# Side-chain swaps in a nanobody against a DUF3016 protein

The surface covered by the nanobody was a patch of helices and neighbouring loops, with aromatic, aliphatic and charged side chains close together. It belonged to a DUF3016 domain-containing protein from a Gammaproteobacteria bacterium. Every structure and binding outcome described here was computed, and nothing was measured.

Target sequence: MRAIRNGIILVLLLGIAGLAEAKRTEFLVNLENNTILTSSGKPPSIEAVAQAIRAAGASQAYPWTASGGDSGVLQLTTLVRNKHTVVVNVTFDTKTYGIRYASSINMNYKNKAGIGKEIIHPFYNDWVALLKQGIDAELQKL

Starting nanobody: DVQLVESGGGLVQPGGSLRLSCAASESIFDFYSMAWYRQGPGEQRELVAVILGDGLTTYADSVKGRFTISRDNAKNMVYLLMSNLRPEDTAVYYCNRLNAEPWGQGTQVTVSS

Folding the sequences together gives this model.
């Protein structure tokens, strides 16, 4: 009786903790094939696109530090509250761009092989959605 | 899953104030980011204000300093306090989880003398 009670309590506590962690994940969203729309209606230069992406990242509530950009790829990194690190690759040309997950620290990232999908803390998808909004706003100015 | 109902809109004079409310049909997880959007006549829907899951707020440039988003998770409520209203703030206002579908009916705000 004692070992069964202790085992049941431990399993229940682990089960509760597991359920709580599962609720703090969702499918990771890569934002691909985003059309570049400008107020001019003309395709911007690739350099103008790169600058729009850098400016949008820097202006976020949790700013993104940019590196690269010479080959149509910018890597953006954000560090949130000294706890979460997120790195994305922003690929672009004069017509489209994409935002894809590269790496993270403390984001509960997992590659769920059984379902062929990646999961991550919902904060990732929120922060990337706001980054996309910022990029679209900067591109609109062109 | 969660149904969101907007209310508190109406007709107001320029310079006036309104408080919009967004009632959720069930508990809103505190780590979800919630947002207010608006759509003016003949315009596309635009993001107005966001409250992130960790409590940080952001605003569109057009409303910064005039609008305040807040939430009360115990009451399943999200709010938008709108101050110093202008005619260009006239729109249907929608509440949702950031970047989510579907949309509710919204609440009409009309700023007119």
């Amino acid at each position: 009786m004692r070992a069964i009670r202790n085992g049941i309590i431990l399993v229940l506590l682990l089960g509760i903790a597991g359920l709580a962690e599962a609720k703090r994940t969702e499918f990771l969203v890569n934002l691909e094939n985003n059309t570049i729309l400008t107020s001019s209606g003309k395709p911007p230069s690739i350099e103008a696109v790169a600058q729009a992406i850098r400016a949008a990242g820097a202006s976020q509530a949790y700013p993104w530090t940019a590196s690269g950009g010479d080959s149509g790829v910018l890597q953006l990194t954000t560090l949130v509250r000294n706890k979460h690190t997120v790195v994305v690759n922003v690929t672009f040309d004069t017509k489209t761009y994409g935002i894809r997950y590269a790496s993270s620290i403390n984001m509960n990232y997992k590659n769920k092989a059984g379902i062929g999908k990646e999961i991550i803390h919902p904060f990732y998808n929120d922060w990337v959605a706001l980054l996309k909004q910022g990029i679209d706003a900067e591109l609109q100015k062109l | 899953d969660v149904q969101l109902v907007e209310s508190g809109g109406g007709l107001v004079q320029p310079g006036g104030s309104l408080r919009l409310s967004c009632a959720a049909s069930e508990s809103i997880f505190d780590f979800y980011s919630m947002a207010w959007y608006r759509q003016g006549p003949g315009e596309q829907r635009e993001l107005v204000a966001v409250i992130l899951g960790d409590g940080l707020t952001t605003y569109a440039d057009s409303v910064k300093g005039r609008f305040t988003i807040s939430r009360d998770n115990a009451k399943n409520m999200v709010y938008l306090l709108m101050s110093n209203l202008r005619p260009e703030d006239t729109a249907v206002y929608y509440c949702n989880r950031l970047n989510a579908e579907p949309w509710g009916q919204g609440t009409q705000v009309t700023v007119s003398s």

Numbering runs sequentially along each chain and follows no antibody scheme. All swaps were in the binder, and each design was built on the running best and compared with it.

## 1. L56->G

L56->G, in CDR2, was predicted to be strongly deleterious. The leucine had rested against target A61 and Y62, and with glycine no reliable pose emerged. Removing the side chain probably cost hydrophobic cover over this target loop. The starting design remained the running best.

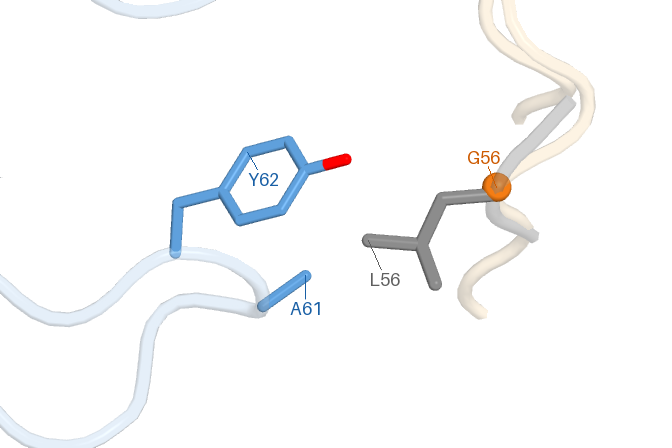
L56->G overlaid on the earlier pose near target A61 and Y62, with the old side chain gray, the new one orange and target residues blue. The close-ups each come from a single predicted structure, whose polar contacts are dashed; the text goes by what most predictions agree on, which may be fewer bonds.

## 2. D30->S

D30->S, in CDR1, was far inferior by the score and was dropped. The aspartate had only grazed target R24, yet the serine variant could not be placed with confidence. A negative charge near that arginine may have mattered, although so faint a contact does not explain so large a loss.

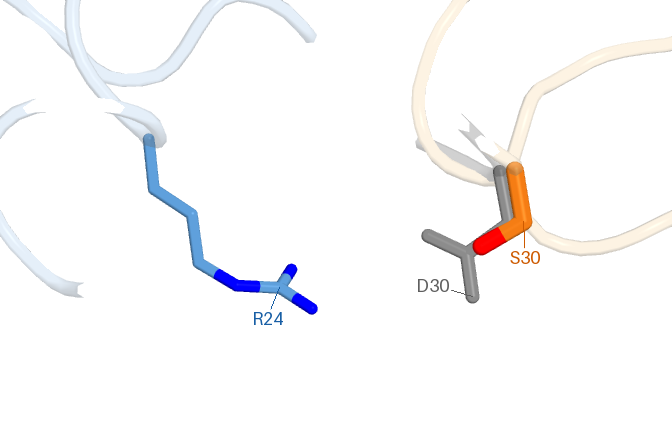
D30->S overlaid on the earlier pose, with target R24.

## 3. F29->K/D54->A

F29->K/D54->A gave a much poorer predicted binder and was discarded. In CDR1, F29 had leaned on target K23. In CDR2, D54 had packed against target Y62 and R81, forming a hydrogen bond with the first and a salt bridge with the second. The variant had no dependable pose. Lysine beside lysine could be repulsive, and alanine can make neither polar bond, so either swap could have been responsible.

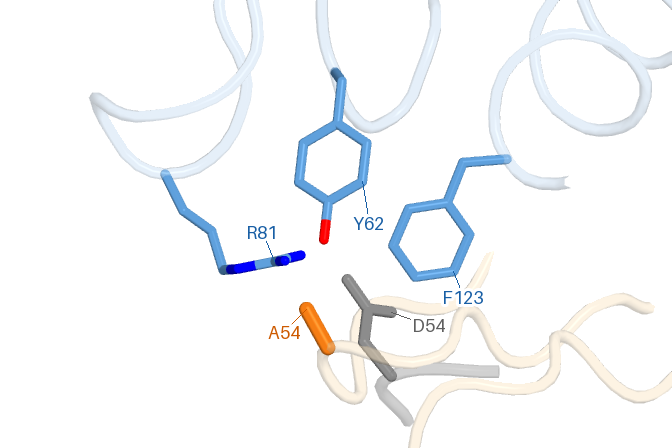
D54->A with target Y62, R81 and F123.

## 4. L56->K/R97->F/N99->G

L56->K/R97->F/N99->G was predicted to be highly deleterious and was not kept. L56 had covered target A61 and Y62, while in CDR3, R97 had formed a salt bridge with target E26 and N99 had touched target A129. No credible pose was found. The swaps put a charge at a hydrophobic contact, removed one from an ion pair and deleted a side chain, and their effects could not be separated.

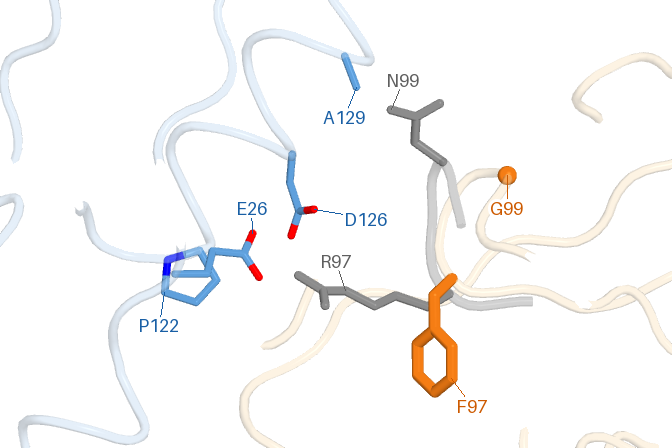
R97->F and N99->G overlaid on the earlier pose, with target E26, P122, D126 and A129.

## 5. F29->Y/A100->G

F29->Y/A100->G was far superior by the score and became the running best. Tyrosine lay against target K23 as phenylalanine had, and CDR3 position 100 had no stable target contact before or after. Framework residue L47 lost its contact with target Q133. These contacts did not account for the gain. A more polar ring or a more flexible CDR3 may have helped, but neither swap was tested alone.

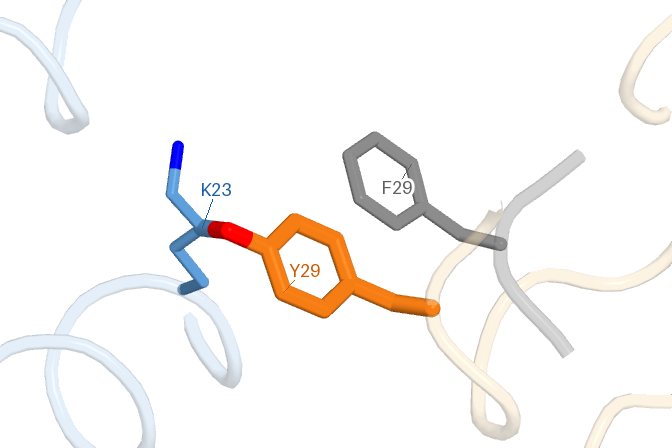
F29->Y with target K23.

## 6. L52->I

L52->I, in CDR2, made a much poorer predicted binder, so leucine stayed. It had packed against target Y62, whereas the isoleucine variant had no reliable pose. The two residues are equal in size, but isoleucine branches nearer the backbone, which suggests that shape mattered here as well as hydrophobicity.

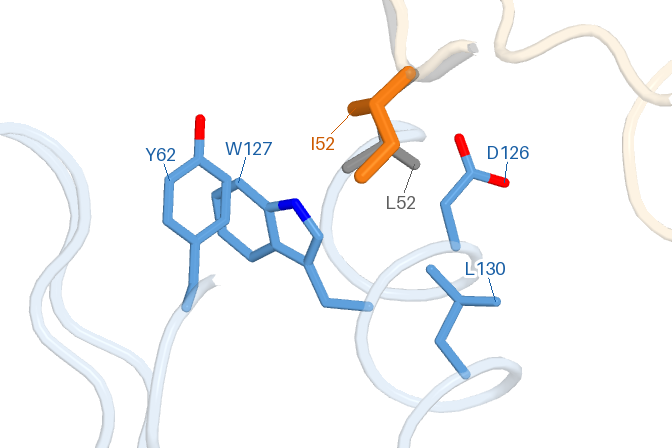
L52->I overlaid on the earlier pose, with target Y62, D126, W127 and L130.

## 7. Y29->W/D54->N

Y29->W/D54->N was far inferior by the score and was set aside. Y29 had contacted target K23, and D54 had bonded to target Y62 and R81. The new design could not be confidently positioned. Asparagine resembles aspartate but lacks the charge for a salt bridge, a plausible cause, although the bulkier tryptophan could also have interfered.

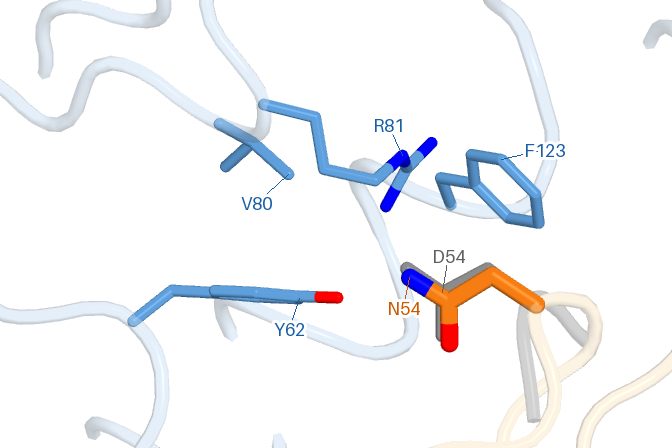
D54->N overlaid on the earlier pose, with target Y62, V80, R81 and F123.

## 8. T58->V

T58->V, in CDR2, was predicted to be beneficial and joined the running best. Both side chains only brushed target A61, and binder L47 regained contact with target Q133. Valine replaces threonine's hydroxyl with a methyl group while keeping its shape, which may have suited the nonpolar alanine nearby.

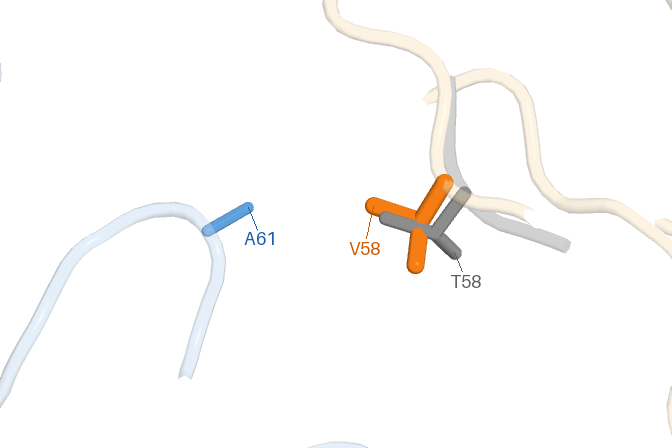
T58->V with target A61.

## 9. F31->Y/L56->I/L98->P

F31->Y/L56->I/L98->P produced a better predicted binder, and all three swaps were carried forward. In CDR1, F31 had packed against target K23, R24, P122 and F123. Tyrosine kept the last three contacts, added target H121 and formed a hydrogen bond with the K23 backbone. I56 held on to target Y62 but not A61. In CDR3, P98 preserved leucine's packing on target D126 and L130 and gained a backbone hydrogen bond to target Q133.

Elsewhere, binder Y32 gained packing on target P122, and framework Y37 formed a hydrogen bond with target Q133. Binder S33 now bonded to target D126 through its backbone instead of its side chain. Binder D30 lost a salt bridge with target R24 that was present in the preceding running best, and L47 left target Q133. The new hydrogen bonds may have outweighed these losses, but no single swap could be credited.

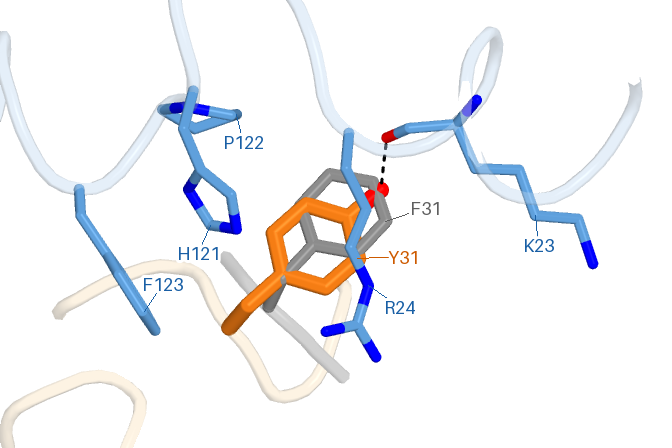
F31->Y with target K23, R24, H121, P122 and F123.

## 10. G53->A

G53->A, in CDR2, was predicted to be about neutral, and glycine was retained. The added methyl group turned a marginal contact with target F123 into real packing, while binder D54 stopped packing against target Y62 and R81. The gain and the loss may have cancelled.

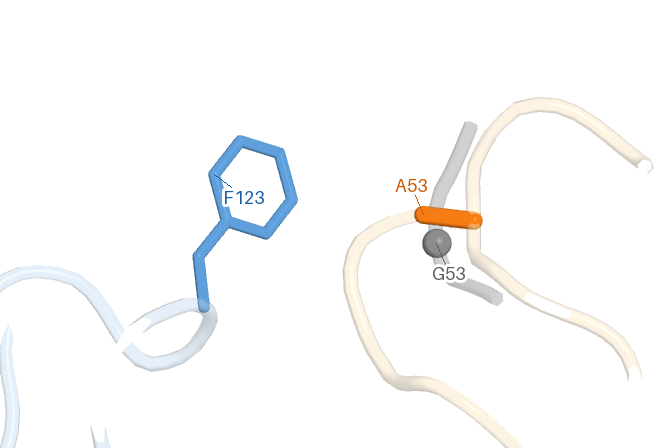
G53->A with target F123.

## 11. Y32->P/V58->R/N99->S

Y32->P/V58->R/N99->S was inferior by the score and was not adopted. Y32 had rested on target P122, whereas proline barely reached target D126. R58 packed against target A61, as valine did in the running best. S99 kept asparagine's contact with target N125 and added a hydrogen bond to target D126. However, the pose shifted, and binder Y31 lost its packing on target R24, H121 and P122. The new bond apparently did not compensate for the loosened CDR1.

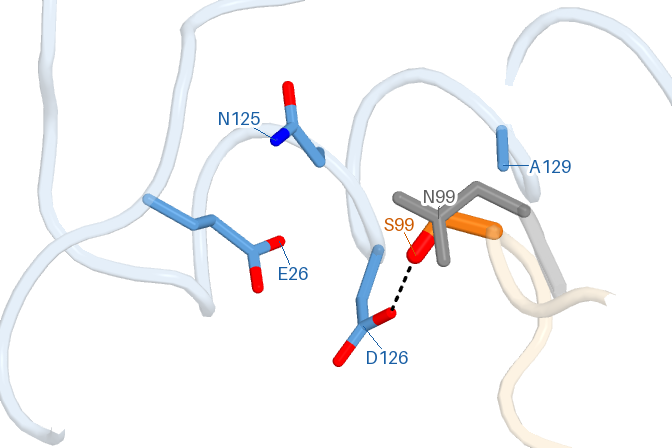
N99->S with target E26, N125, D126 and A129.

## 12. D54->S

D54->S was predicted to be strongly deleterious, and aspartate stayed. The contacts with target Y62 and R81 disappeared, and the nanobody took a different pose in which serine formed a hydrogen bond with target D126. This lone swap suggested that the carboxylate helped fix the binder's orientation, consistent with the losses in designs 3 and 7.

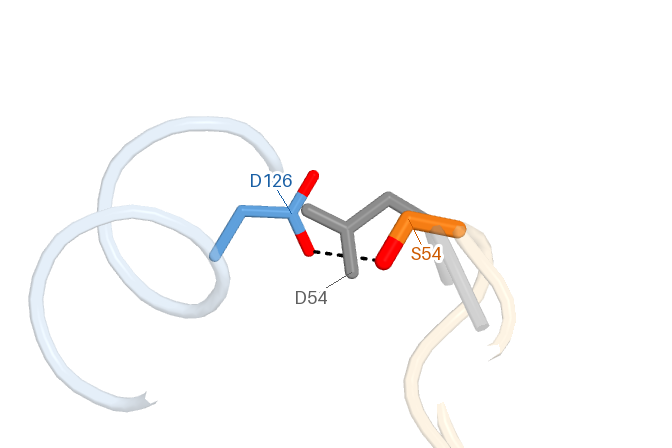
D54->S with target D126, the old binder overlaid on the new pose.

## 13. Y31->G/D54->P/R97->T

Y31->G/D54->P/R97->T yielded a far poorer predicted binder and was discarded. Y31 had spanned target K23, R24 and H121 to F123, D54 had held target Y62 and R81, and R97 had paired with target E26 and D126. In the different pose that resulted, G31 and P54 had no lasting contacts, and T97 made a backbone hydrogen bond to target K117. Three likely anchors had gone at once, so their individual worth stayed unresolved.

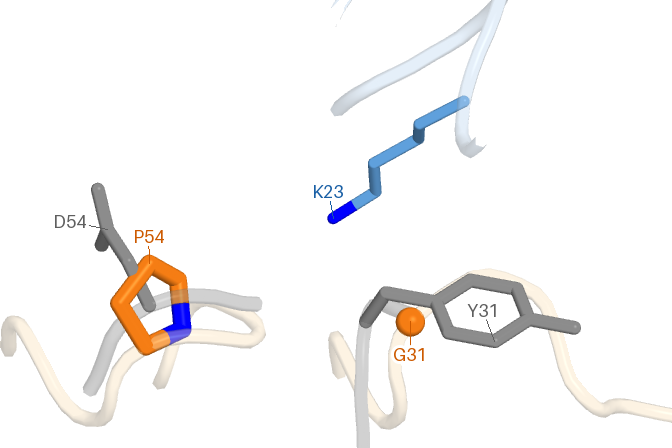
Y31->G and D54->P with target K23, the old binder overlaid on the new pose.

## 14. Y31->W/P98->L

By the score, Y31->W/P98->L was inferior, and the running best stood. Tryptophan packed against target R24, P122 and F123 but lacked tyrosine's H121 contact and its bond to the K23 backbone. Leucine still covered target D126 and L130, without the backbone bond to Q133.

The pose shifted, and the Y32, Y37 and S33 backbone contacts that the binder had gained in design 9 were lost. In exchange, binder S33 regained its side-chain bond to target D126, L47 returned to target Q133 and D54 touched target F123. Since I56 was still present, Y31, P98 or both probably supported the arrangement seen in design 9.

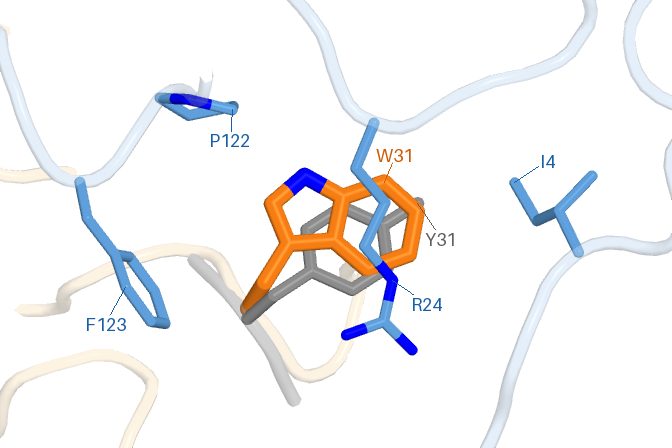
Y31->W with target I4, R24, P122 and F123, the old binder overlaid on the new pose.

## 15. S33->R/V50->I/N99->G

S33->R/V50->I/N99->G was predicted to be highly deleterious and was dropped. S33 had sat against target D126 with a backbone hydrogen bond, V50 in CDR2 against target L130, and N99 against target N125. No trustworthy pose remained. Arginine might seem a good partner for aspartate, but larger side chains at 33 and 50 may have crowded the target helix. Glycine at 99 could also have contributed.

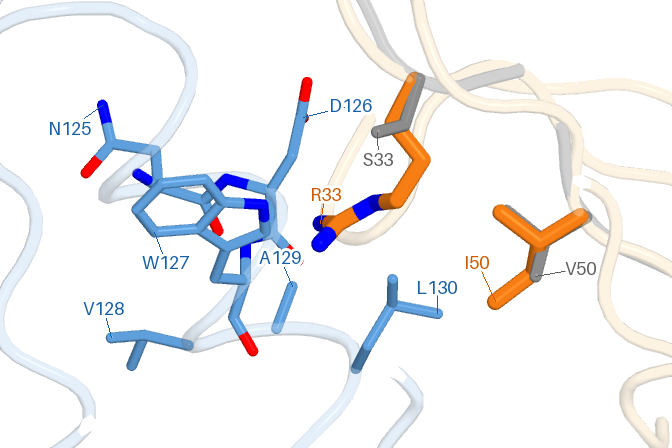
S33->R and V50->I overlaid on the earlier pose, with the target stretch from N125 to L130.

## 16. L52->V/R97->T

L52->V/R97->T was a much poorer predicted binder and was not kept. L52 had packed against target Y62, and R97 had bridged target E26 and D126. The variant found no convincing pose. Valine shares the early branching of the isoleucine in design 6, and threonine cannot form salt bridges, so both swaps were plausible causes.

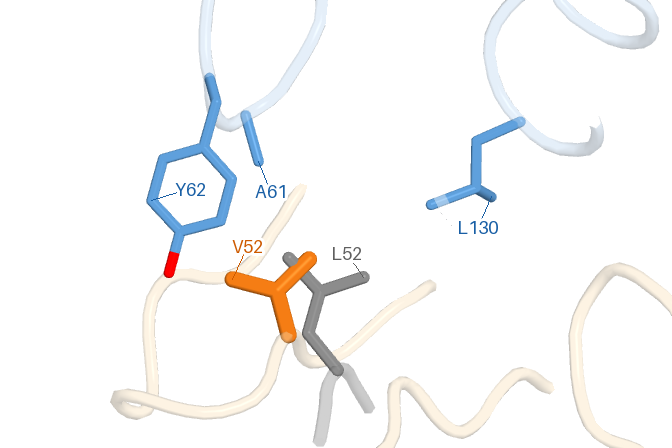
L52->V with target A61, Y62 and L130.

## 17. G53->D/R97->K

G53->D/R97->K was far inferior by the score and was discarded. Where glycine had scarcely met target F123, aspartate packed against it and formed a salt bridge with target R81. Lysine kept both of arginine's salt bridges, to target E26 and D126. Binder Y31, however, lost its packing on target H121, P122 and F123. The added ion pair may have come at the expense of that aromatic contact, though neither swap was isolated.

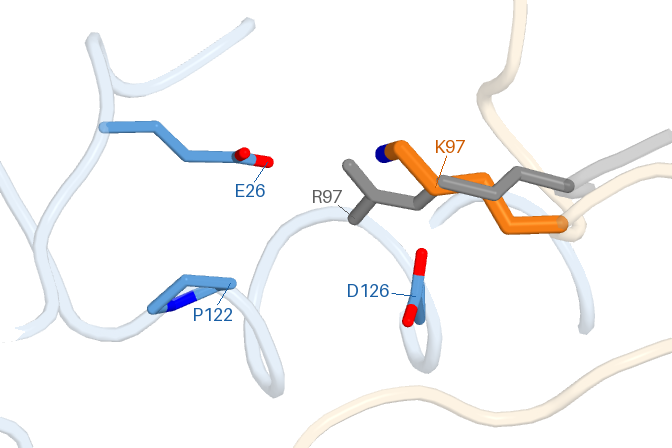
R97->K with target E26, P122 and D126.

## The overall best design

Design 9 was the best overall, carrying F29->Y/F31->Y/L56->I/T58->V/L98->P/A100->G. It was a far better predicted binder than the starting nanobody, and its interface was modelled with confidence.

Final nanobody: DVQLVESGGGLVQPGGSLRLSCAASESIYDYYSMAWYRQGPGEQRELVAVILGDGITVYADSVKGRFTISRDNAKNMVYLLMSNLRPEDTAVYYCNRPNGEPWGQGTQVTVSS

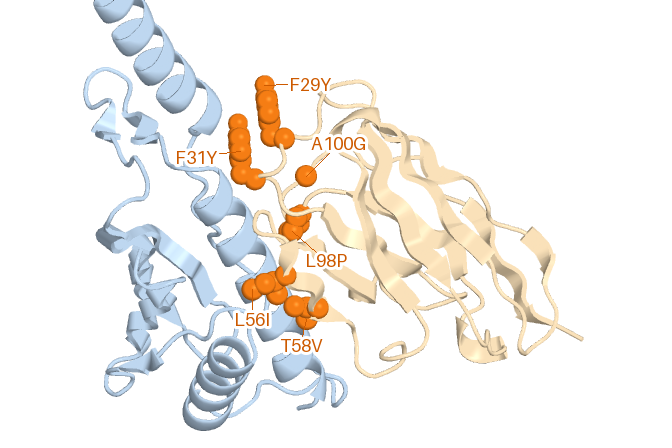
The whole final complex, with the target pale blue, the binder pale orange and side chains that differ from the start as orange spheres.

## What this target wants from a binder

Around target A61, Y62 and R81, the predictions favored aspartate at binder position 54, leucine at 52 and nonpolar side chains at 56 and 58. Single swaps gave the clearest evidence here, supporting D54, L52 and V58 and arguing against glycine at 56. A single swap also supported keeping D30 in the starting design.

At target K23, R24 and H121 to F123, they favored aromatic residues in CDR1, with tyrosines at 29, 31 and 32. Along the target helix from N125 to Q133, the preferred design used a small S33, nonpolar V50 and P98, and polar Y37 and N99, while the positive R97 paired with target E26 and D126. These preferences rested on combined swaps or contacts alone and were less certain.

The predictions argued against removing the charge at 54, branching near the backbone at 52 and, more tentatively, adding bulk at 33 or 50. Designs that gained a polar bond while loosening Y31 also fared worse.